# Pairing a minibinder with a strand of a krill protein

The surface covered by this binder was a β-strand, the loop leading into it and a neighbouring patch of aromatic side chains on the vitelline membrane outer layer protein 1 homolog of Meganyctiphanes norvegica.

Target sequence: MRVITKLLFSLLCIGVSPSVPAKVSDGTEEPREAYITLTLDWASHFGTWGELAFCPEGSFAHAFRLKVESESAHDDTALNAIELSCAHRRQLGTKDIQERDSTITSSQGHWGDWKALKTCSDGFLTGLRMKSEEPQGHLHDDTAANDLEMQCAWGSEIHNGEGDHWGRWSSWSYCPQGWAICGLQTRVEGTSANDDTALNDVKMFCCYLPQGQ

Starting binder, 93 residues: QSSRDGATVKDKVGGDDPDDAAFLALLREYAAKVPLPLQLIYRRDEEGRLVIDIRQLTEDDDPDDDSAPPDHPLVFPLNATLASKERTLRHLL

The predicted pose of the binder on its target:
């Protein structure tokens, strides 16, 4: 009959640190001194506004992408999220932005896939308009946003988020000269038994962009 | 010639808070220099943040009607200092 050795006890604590040095903004950054709220002159009023999300202090949005539900059995495609990529002016055009930029979102729907990132070739985002379907009668369709276009550098570029073709564009809403987009807030209709989650409205925030920075 | 030149300021906060009175006086001073027909509405939102609704009036607008949704509200964080609020007015107006 032989020996037994009870080896091993427990447990190394294993601090696996997933260690990612770069911080990702969680959308609760403190606002700057002040901001202008860009609203759409026409959008659905359904759903609940999410949390305000701001770029890190001193940074501004220079790119965006949309999460869009592909054509489905419901015959509707819908915008479910908007993501802004934030950078400091000195970072523009210098590095791979995907690893060094902060990204921000507000509330979002569950479904869909992210479309291609749309990046200003120079400067920051300064305006938006949104395409939405009108609510009508007994259709009681969920009036949801279907696409977003954004302006760069006070009018030098316009980028389409590659959303759906249905609906009507709002008027443009844009930052004053010298102010750039630094945040957003989205309105999302929650899940229901007979309904998809959908983004229905957005506000974007303009912050003062200091000259020479 | 400008019966509608310049900004007007409407106070919807009211009360006797000295900090509000000081900033409202500054806002009126800056508004008097603006050569555009703006309607400025000084208020607080539901969370107590100071808000200035800014609306450019057209010939079709009723200058006495302040119930329309604001075009682009300017929002100040809680605890914004008077100096920082004045700086913001300079950058905007």
């Amino acid at each position: 009959m032989r020996v037994i050795t009870k080896l091993l006890f427990s447990l190394l604590c294993i601090g696996v640190s997933p260690s990612v040095p770069a911080k990702v903004s969680d959308g609760t950054e403190e606002p700057r001194e002040a901001y202008i709220t860009l609203t759409l002159d026409w959008a659905s009023h359904f759903g609940t506004w999410g949390e305000l999300a701001f770029c890190p202090e001193g940074s501004f949005a220079h790119a965006f992408r949309l999460k869009v539900e592909s054509e489905s059995a419901h015959d509707d495609t819908a915008l479910n999220a908007i993501e802004l990529s934030c950078a400091h002016r000195r970072q523009l055009g210098t590095k791979d932005i995907q690893e060094r930029d902060s990204t921000i979102t507000s509330s979002q729907g569950h479904w869909g896939d992210w479309k291609a990132l749309k990046t200003c070739s120079d400067g920051f985002l300064t305006g938006l308009r949104m395409k939405s379907e009108e609510p009508q009668g007994h259709l009681h369709d969920d009036t949801a946003a279907n696409d977003l276009e954004m302006q760069c550098a006070w009018g030098s570029e316009i980028h389409n988020g590659e959303g759906d073709h249905w609906g009507r564009w709002s008027s443009w809403s844009y930052c004053p000269q010298g102010w750039a987009i630094c945040g957003l807030q989205t309105r999302v209709e929650g899940t229901s038994a007979n309904d998809d989650t959908a983004l229905n409205d957005v506000k974007m925030f303009c912050c003062y962009l200091p000259q020479g920075q | 010639q400008s019966s509608r030149d310049g900004a007007t300021v409407k106070d919807k906060v009211g009360g006797d808070d000295p900090d509000d009175a000081a900033f409202l006086a500054l806002l009126r001073e800056y508004a008097a220099k603006v050569p555009l027909p703006l309607q400025l509405i000084y208020r607080r939102d539901e969370e107590g943040r100071l808000v200035i609704d800014i609306r450019q009036l057209t010939e079709d607008d009723d200058p006495d009607d302040d119930s329309a949704p604001p075009d682009h509200p300017l929002v100040f964080p809680l605890n914004a200092t008077l100096a920082s609020k004045e700086r913001t007015l300079r950058h905007l107006l």

Every structure and every change in binding described here was computed, and none was measured.

At the start, the binder's fourth strand ran alongside the target's strand, with Pro73 and Val75 making backbone hydrogen bonds to target Thr37 and Tyr35. Its second helix lay against target Glu33, Ala34, Pro176, Trp179 and Tyr208. Each candidate was made from the best design so far, the incumbent, and compared with it. Residues belong to the binder unless marked as the target's.

## The paired strand and its surroundings

Changing Leu74 to Met left computed binding about the same. This strand leucine had rested against target Ile36; methionine kept that contact and also reached target Trp179. The binder shifted, however, and its helix lost contacts with target Glu33 and Pro176, so gains and losses may have cancelled. Leucine stayed.

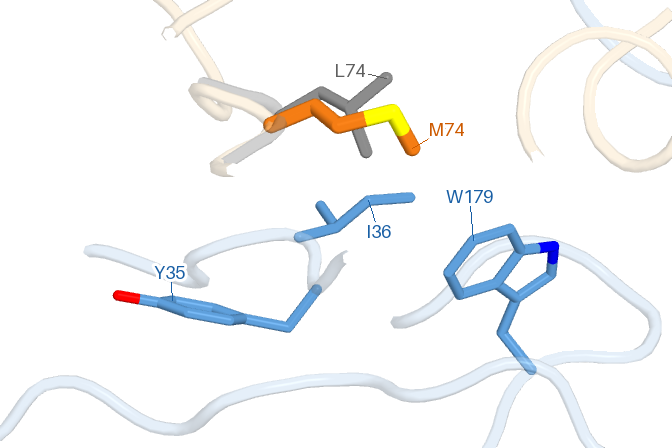
Leu74 to Met, with the old side chain in gray overlaid on the new pose, the new one in orange, and target Tyr35, Ile36 and Trp179 in blue. Dashes in these pictures mark polar contacts in a single prediction; the text follows the consensus of the predictions, so the two can differ.

The next candidate combined Leu74 to Gln with Phe76 to Leu, and the modelled interface deteriorated sharply. The original side chains had covered target Ile36 and Ala34, respectively, whereas the variant could not be placed reliably. A polar amide and a smaller side chain may suit this nonpolar surface poorly, but their effects could not be separated.

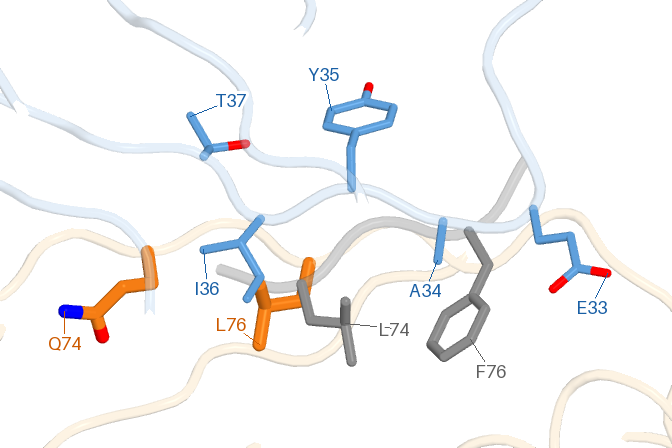
Leu74 to Gln and Phe76 to Leu, superimposed on the earlier pose beside target Glu33 through Thr37.

Val75 to Gly together with Leu92 to Gln was strongly disfavored by the calculation. Valine had lain against target Tyr35, and the helix leucine against target Pro176 and Trp179. No dependable arrangement emerged afterward. Glycine can loosen a strand and glutamine makes a nonpolar contact polar, so either could have been responsible.

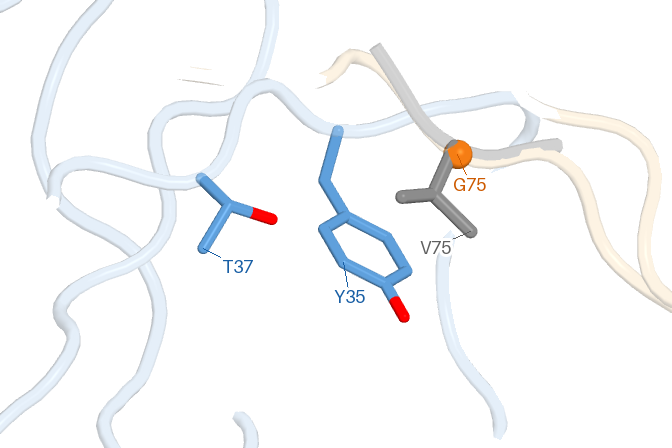
Val75 to Gly, superimposed on the earlier pose beside target Tyr35 and Thr37.

Asp71 to Gln, in the loop before the strand, had essentially no predicted effect. Aspartate had only grazed target Thr37 and Thr39, and glutamine made no lasting contact, so there was probably little to lose. The incumbent was retained.

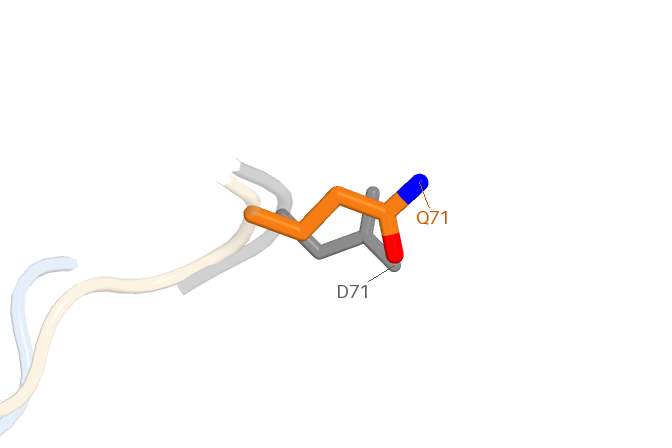
Asp71 to Gln, with no target residue near enough to show.

With Val75 to Leu, computed binding went down steeply. Leucine preserved both the backbone pairing and the packing with target Tyr35, while the binder shifted and Leu74 also met that tyrosine. These contacts do not explain the loss. One possibility is that compact, β-branched valine supports the strand's geometry better than leucine does.

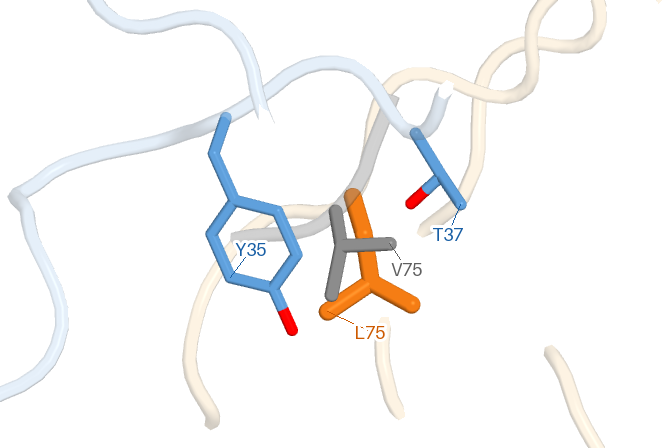
Val75 to Leu beside target Tyr35 and Thr37.

Pairing Leu74 to Ala with Pro77 to Tyr made the modelled interaction much weaker. Leucine had contacted target Ile36, and the proline just beyond the strand had met target Glu33, but the variant found no convincing placement. Lost nonpolar surface, a bulkier and less constrained loop, or both might account for this. The starting design remained the incumbent.

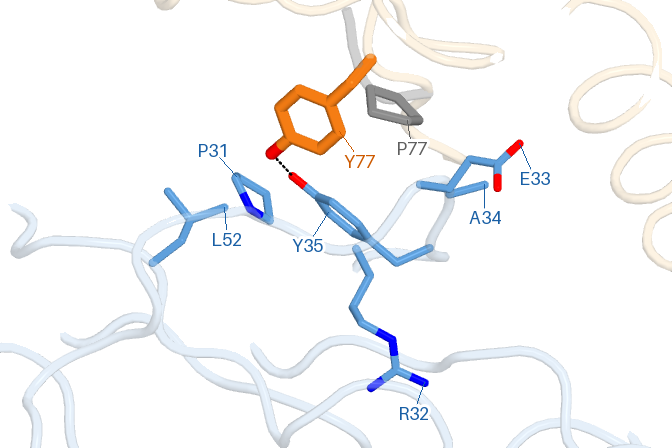
Pro77 to Tyr near target Pro31 through Tyr35 and Leu52.

## The helix, the strand and nearby loops

When Asp71 to Pro was combined with His91 to Arg, the modelled interface improved. In the helix, arginine kept histidine's contact with target Tyr208 and added a salt bridge to target Glu33, a pairing suited to its long, positively charged side chain. Proline only brushed target Thr39, though it may have stiffened the approach to the strand. As the binder shifted, the Pro73 backbone gained a hydrogen bond to target Thr37, and Ser84 eased away from target Glu33. Neither substitution was tested alone, and both entered the new incumbent.

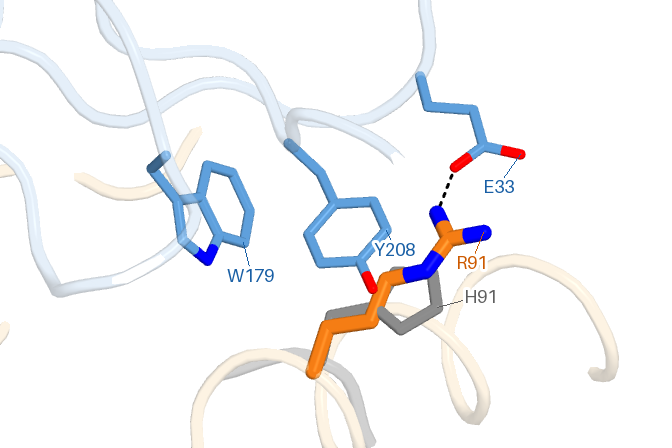
His91 to Arg among target Glu33, Trp179 and Tyr208.

For Leu74 to Glu, the predicted effect was strongly negative. Where leucine had sat against target Ile36, the calculation now gave no trustworthy complex. Since methionine had been tolerated, the likely problem was placing a charge against a hydrophobic surface, where it would shed water without finding a partner.

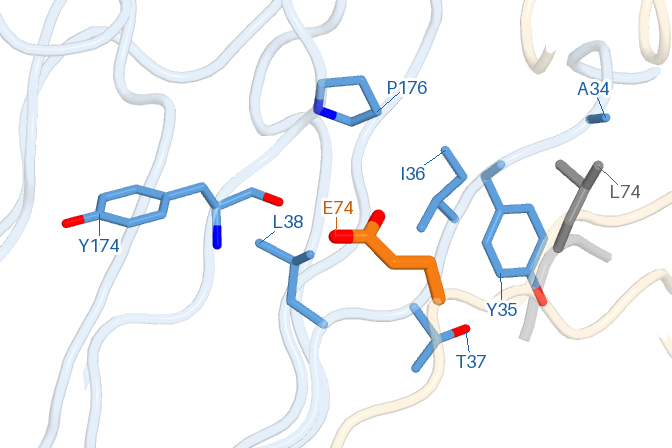
Leu74 to Glu, superimposed on the earlier pose near target Ala34 through Leu38, Tyr174 and Pro176.

Asn79 to Asp sent computed binding up. Neither side chain, in the loop following the strand, held a consistent contact with the target. Elsewhere, Glu47 came to rest on target Pro21, and His72 lost a hydrogen bond to the backbone of target Thr37. The contacts offer no clear explanation, although an indirect effect of charge or loop shape is conceivable. Asp79 was carried forward with Pro71 and Arg91.

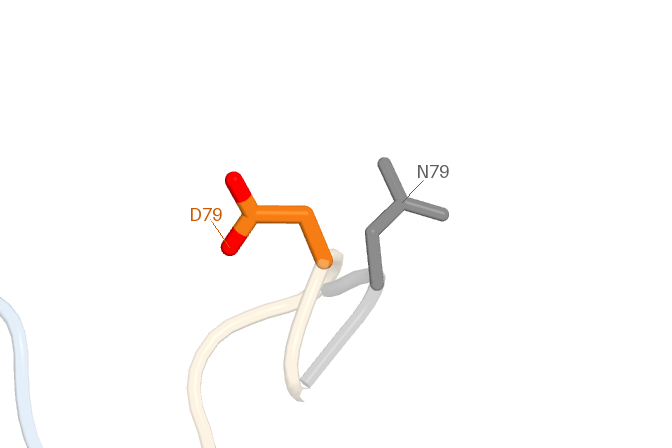
Asn79 to Asp, with the old binder overlaid on the new pose and no target residue close enough to draw.

A candidate carrying Leu74 to Phe and Arg91 to Trp was heavily disfavored by the calculation. In the incumbent, Leu74 touched target Ala34 and Ile36, while Arg91 engaged target Glu33 and Tyr208 and had a backbone hydrogen bond with target Trp179. The variant's position was uncertain. Tryptophan cannot form the salt bridge, and either ring may have been too bulky, but neither could be singled out.

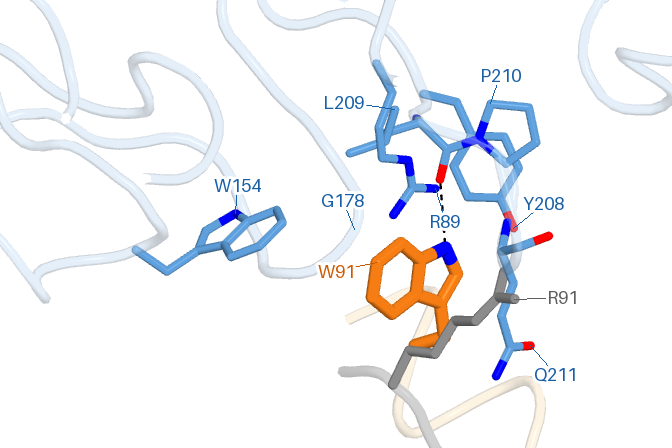
Arg91 to Trp with target residues including Trp154, Gly178 and Tyr208.

Glu47 to Asp, in a loop, and Ser84 to Asp, in the helix, together weakened the modelled interaction. Glu47's packing with target Pro21 and Ser84's faint contact with target Glu33 both disappeared. Leu92 gained target Trp179, but Leu74 left target Ala34 and Arg87 lost its salt bridge to target Glu33. Shorter reach at position 47, or repulsion between Asp84 and that glutamate, could have contributed.

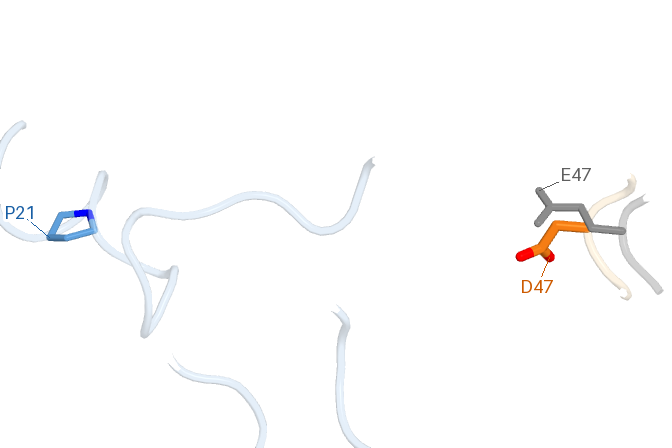
Glu47 to Asp beside target Pro21.

After His72 to Thr and Ser84 to Lys, computed binding fell. At the start of the strand, histidine had nestled against target Leu38 and Thr39 and hydrogen-bonded to the latter. Threonine merely skimmed target Ile36 and Thr37, and lysine found no stable partner. Loop contacts with target Pro21, Thr39 and Asp41 also went, although Leu92 gained target Ile36 and Trp179. Losing histidine's interactions is a plausible cause, though the pair did not isolate it.

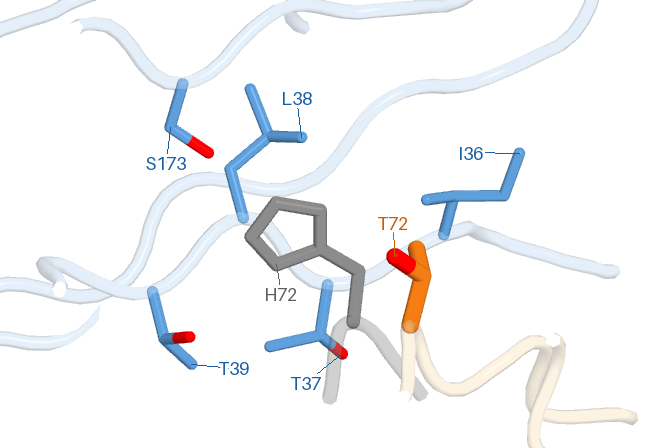
His72 to Thr near target Ile36 through Thr39 and Ser173.

The combination of Val75 to Ala and Arg87 to Asn had a large negative predicted effect. No well-defined complex remained to inspect. Alanine offers less surface than valine had presented to target Tyr35, and neutral asparagine cannot replace arginine's salt bridge to target Glu33, so both strand and helix may have suffered.

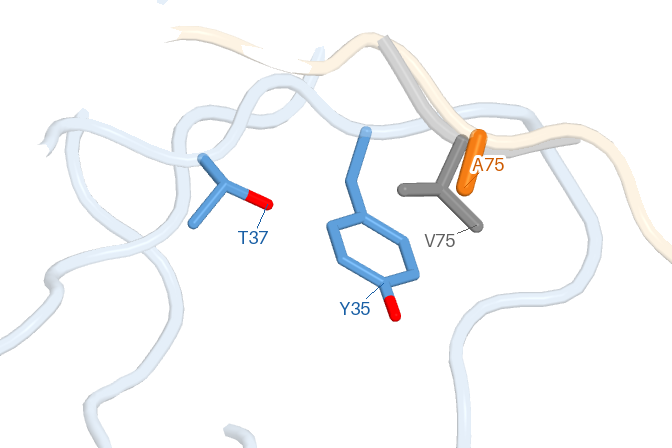
Val75 to Ala, superimposed on the earlier pose next to target Tyr35 and Thr37.

On changing Arg91 to Leu, the modelled interface deteriorated. Leucine still lay against target Tyr208, but the salt bridge to target Glu33 and the hydrogen bond with target Trp179 were gone. Arg87 lost its own salt bridge, and Glu47 and Leu74 lost some packing, while Leu92 reached target Ile36. Nonpolar contact alone seemed unable to replace what arginine supplied, and Arg91 stayed.

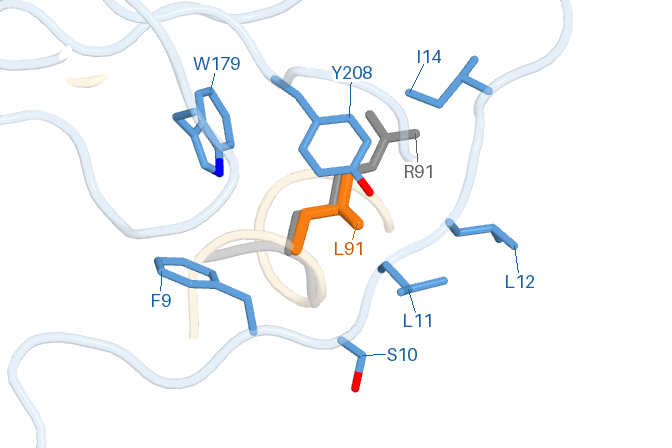
Arg91 to Leu, with the old binder overlaid on the new pose, near target residues including Phe9, Leu12, Trp179 and Tyr208.

## The flanks of the interface

Arg49 to Asn lowered computed binding greatly. From the binder's third strand, arginine had formed a salt bridge with target Glu30, whereas the shorter, uncharged asparagine made no persistent contact. Packing with target Pro21 and Asp41 and a His72 hydrogen bond to target Thr39 were lost too, though Ser84 settled against target Glu33. The salt bridge may therefore have helped position the whole binder.

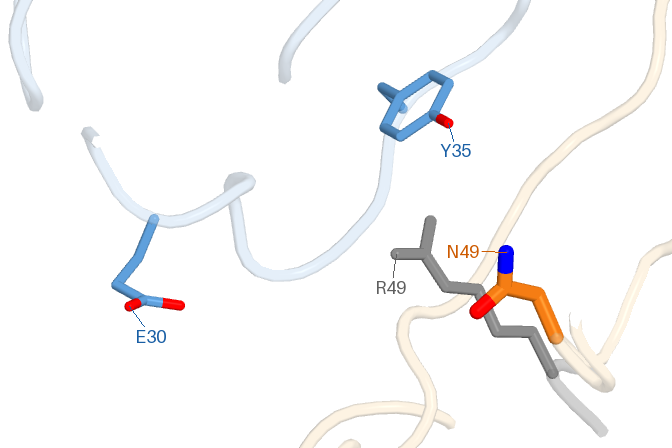
Arg49 to Asn beside target Glu30 and Tyr35.

His72 to Tyr was disfavored by the calculation. Histidine's packing and hydrogen bonds around target Leu38 and Thr39 gave way to glancing contacts with target Ile36 and Thr37. The binder moved, losing loop contacts and bringing Glu47 near the like charge of target Glu30. As with threonine, the replacement apparently lacked histidine's combination of size and hydrogen-bonding geometry.

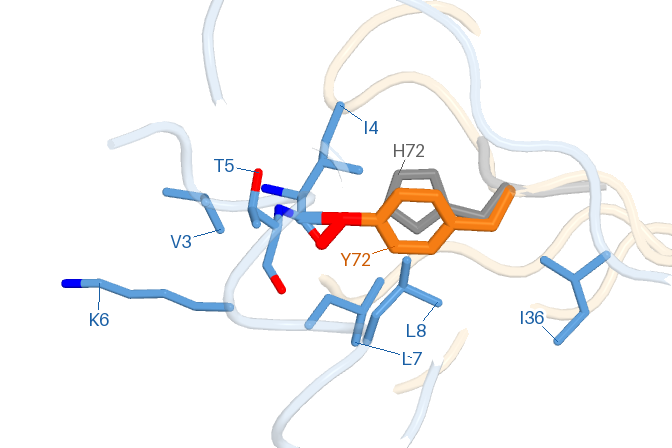
His72 to Tyr, with the old binder overlaid on the new pose, near target Val3 through Leu8 and Ile36.

With Ser67 to Thr, the modelled interaction was practically unchanged. Neither residue at this loop position engaged the target consistently, and the accompanying loss of Glu47's contact with target Pro21 seemed to matter little. The substitution was not kept.

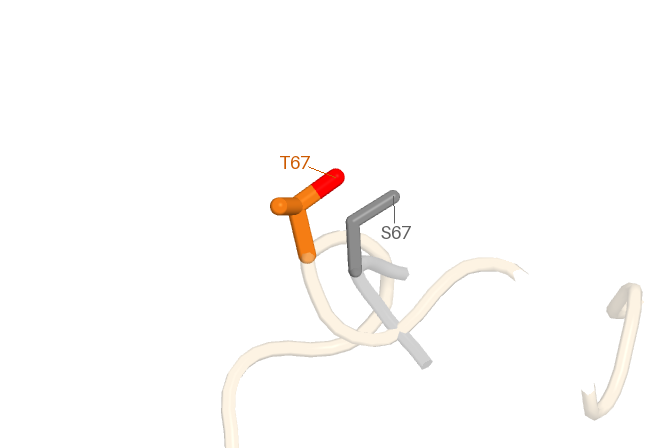
Ser67 to Thr, with no target residue close enough to appear.

## The whole interface

The best design overall carried Asp71 to Pro, Asn79 to Asp and His91 to Arg. Its interface was predicted with confidence, and the calculation favored it over the start by a wide margin.

Final sequence: QSSRDGATVKDKVGGDDPDDAAFLALLREYAAKVPLPLQLIYRRDEEGRLVIDIRQLTEDDDPDDDSAPPPHPLVFPLDATLASKERTLRRLL

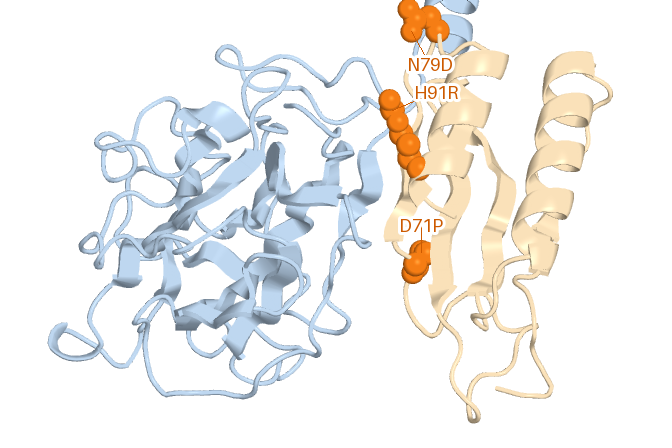
The final complex, with the target in pale blue, the binder in pale orange and the side chains that differ from the start as orange spheres.

The predictions favored a binder strand paired with target Tyr35 and Thr37 through Val75 and Pro73. Along it, they preferred histidine at 72 for packing and hydrogen bonding at target Thr39, a flexible hydrophobic side chain such as leucine or methionine at 74 against target Ile36, and valine at 75. Around the strand, they favored long, positive side chains facing the target's glutamates: Arg49 for target Glu30 and Arg91 for target Glu33. Arg87 shared the latter partner, although it was never changed alone. In the loops, Asp79 was favored for reasons the contacts left open, and Pro71 had support only in company with Arg91.

The clearest things to avoid, according to the calculation, were a negative charge at 74, leucine at 75, tyrosine at 72, and giving up the arginine salt bridges at 49 or 91. Shrinking residue 74 or 75 also looked risky, though that evidence came only from paired substitutions.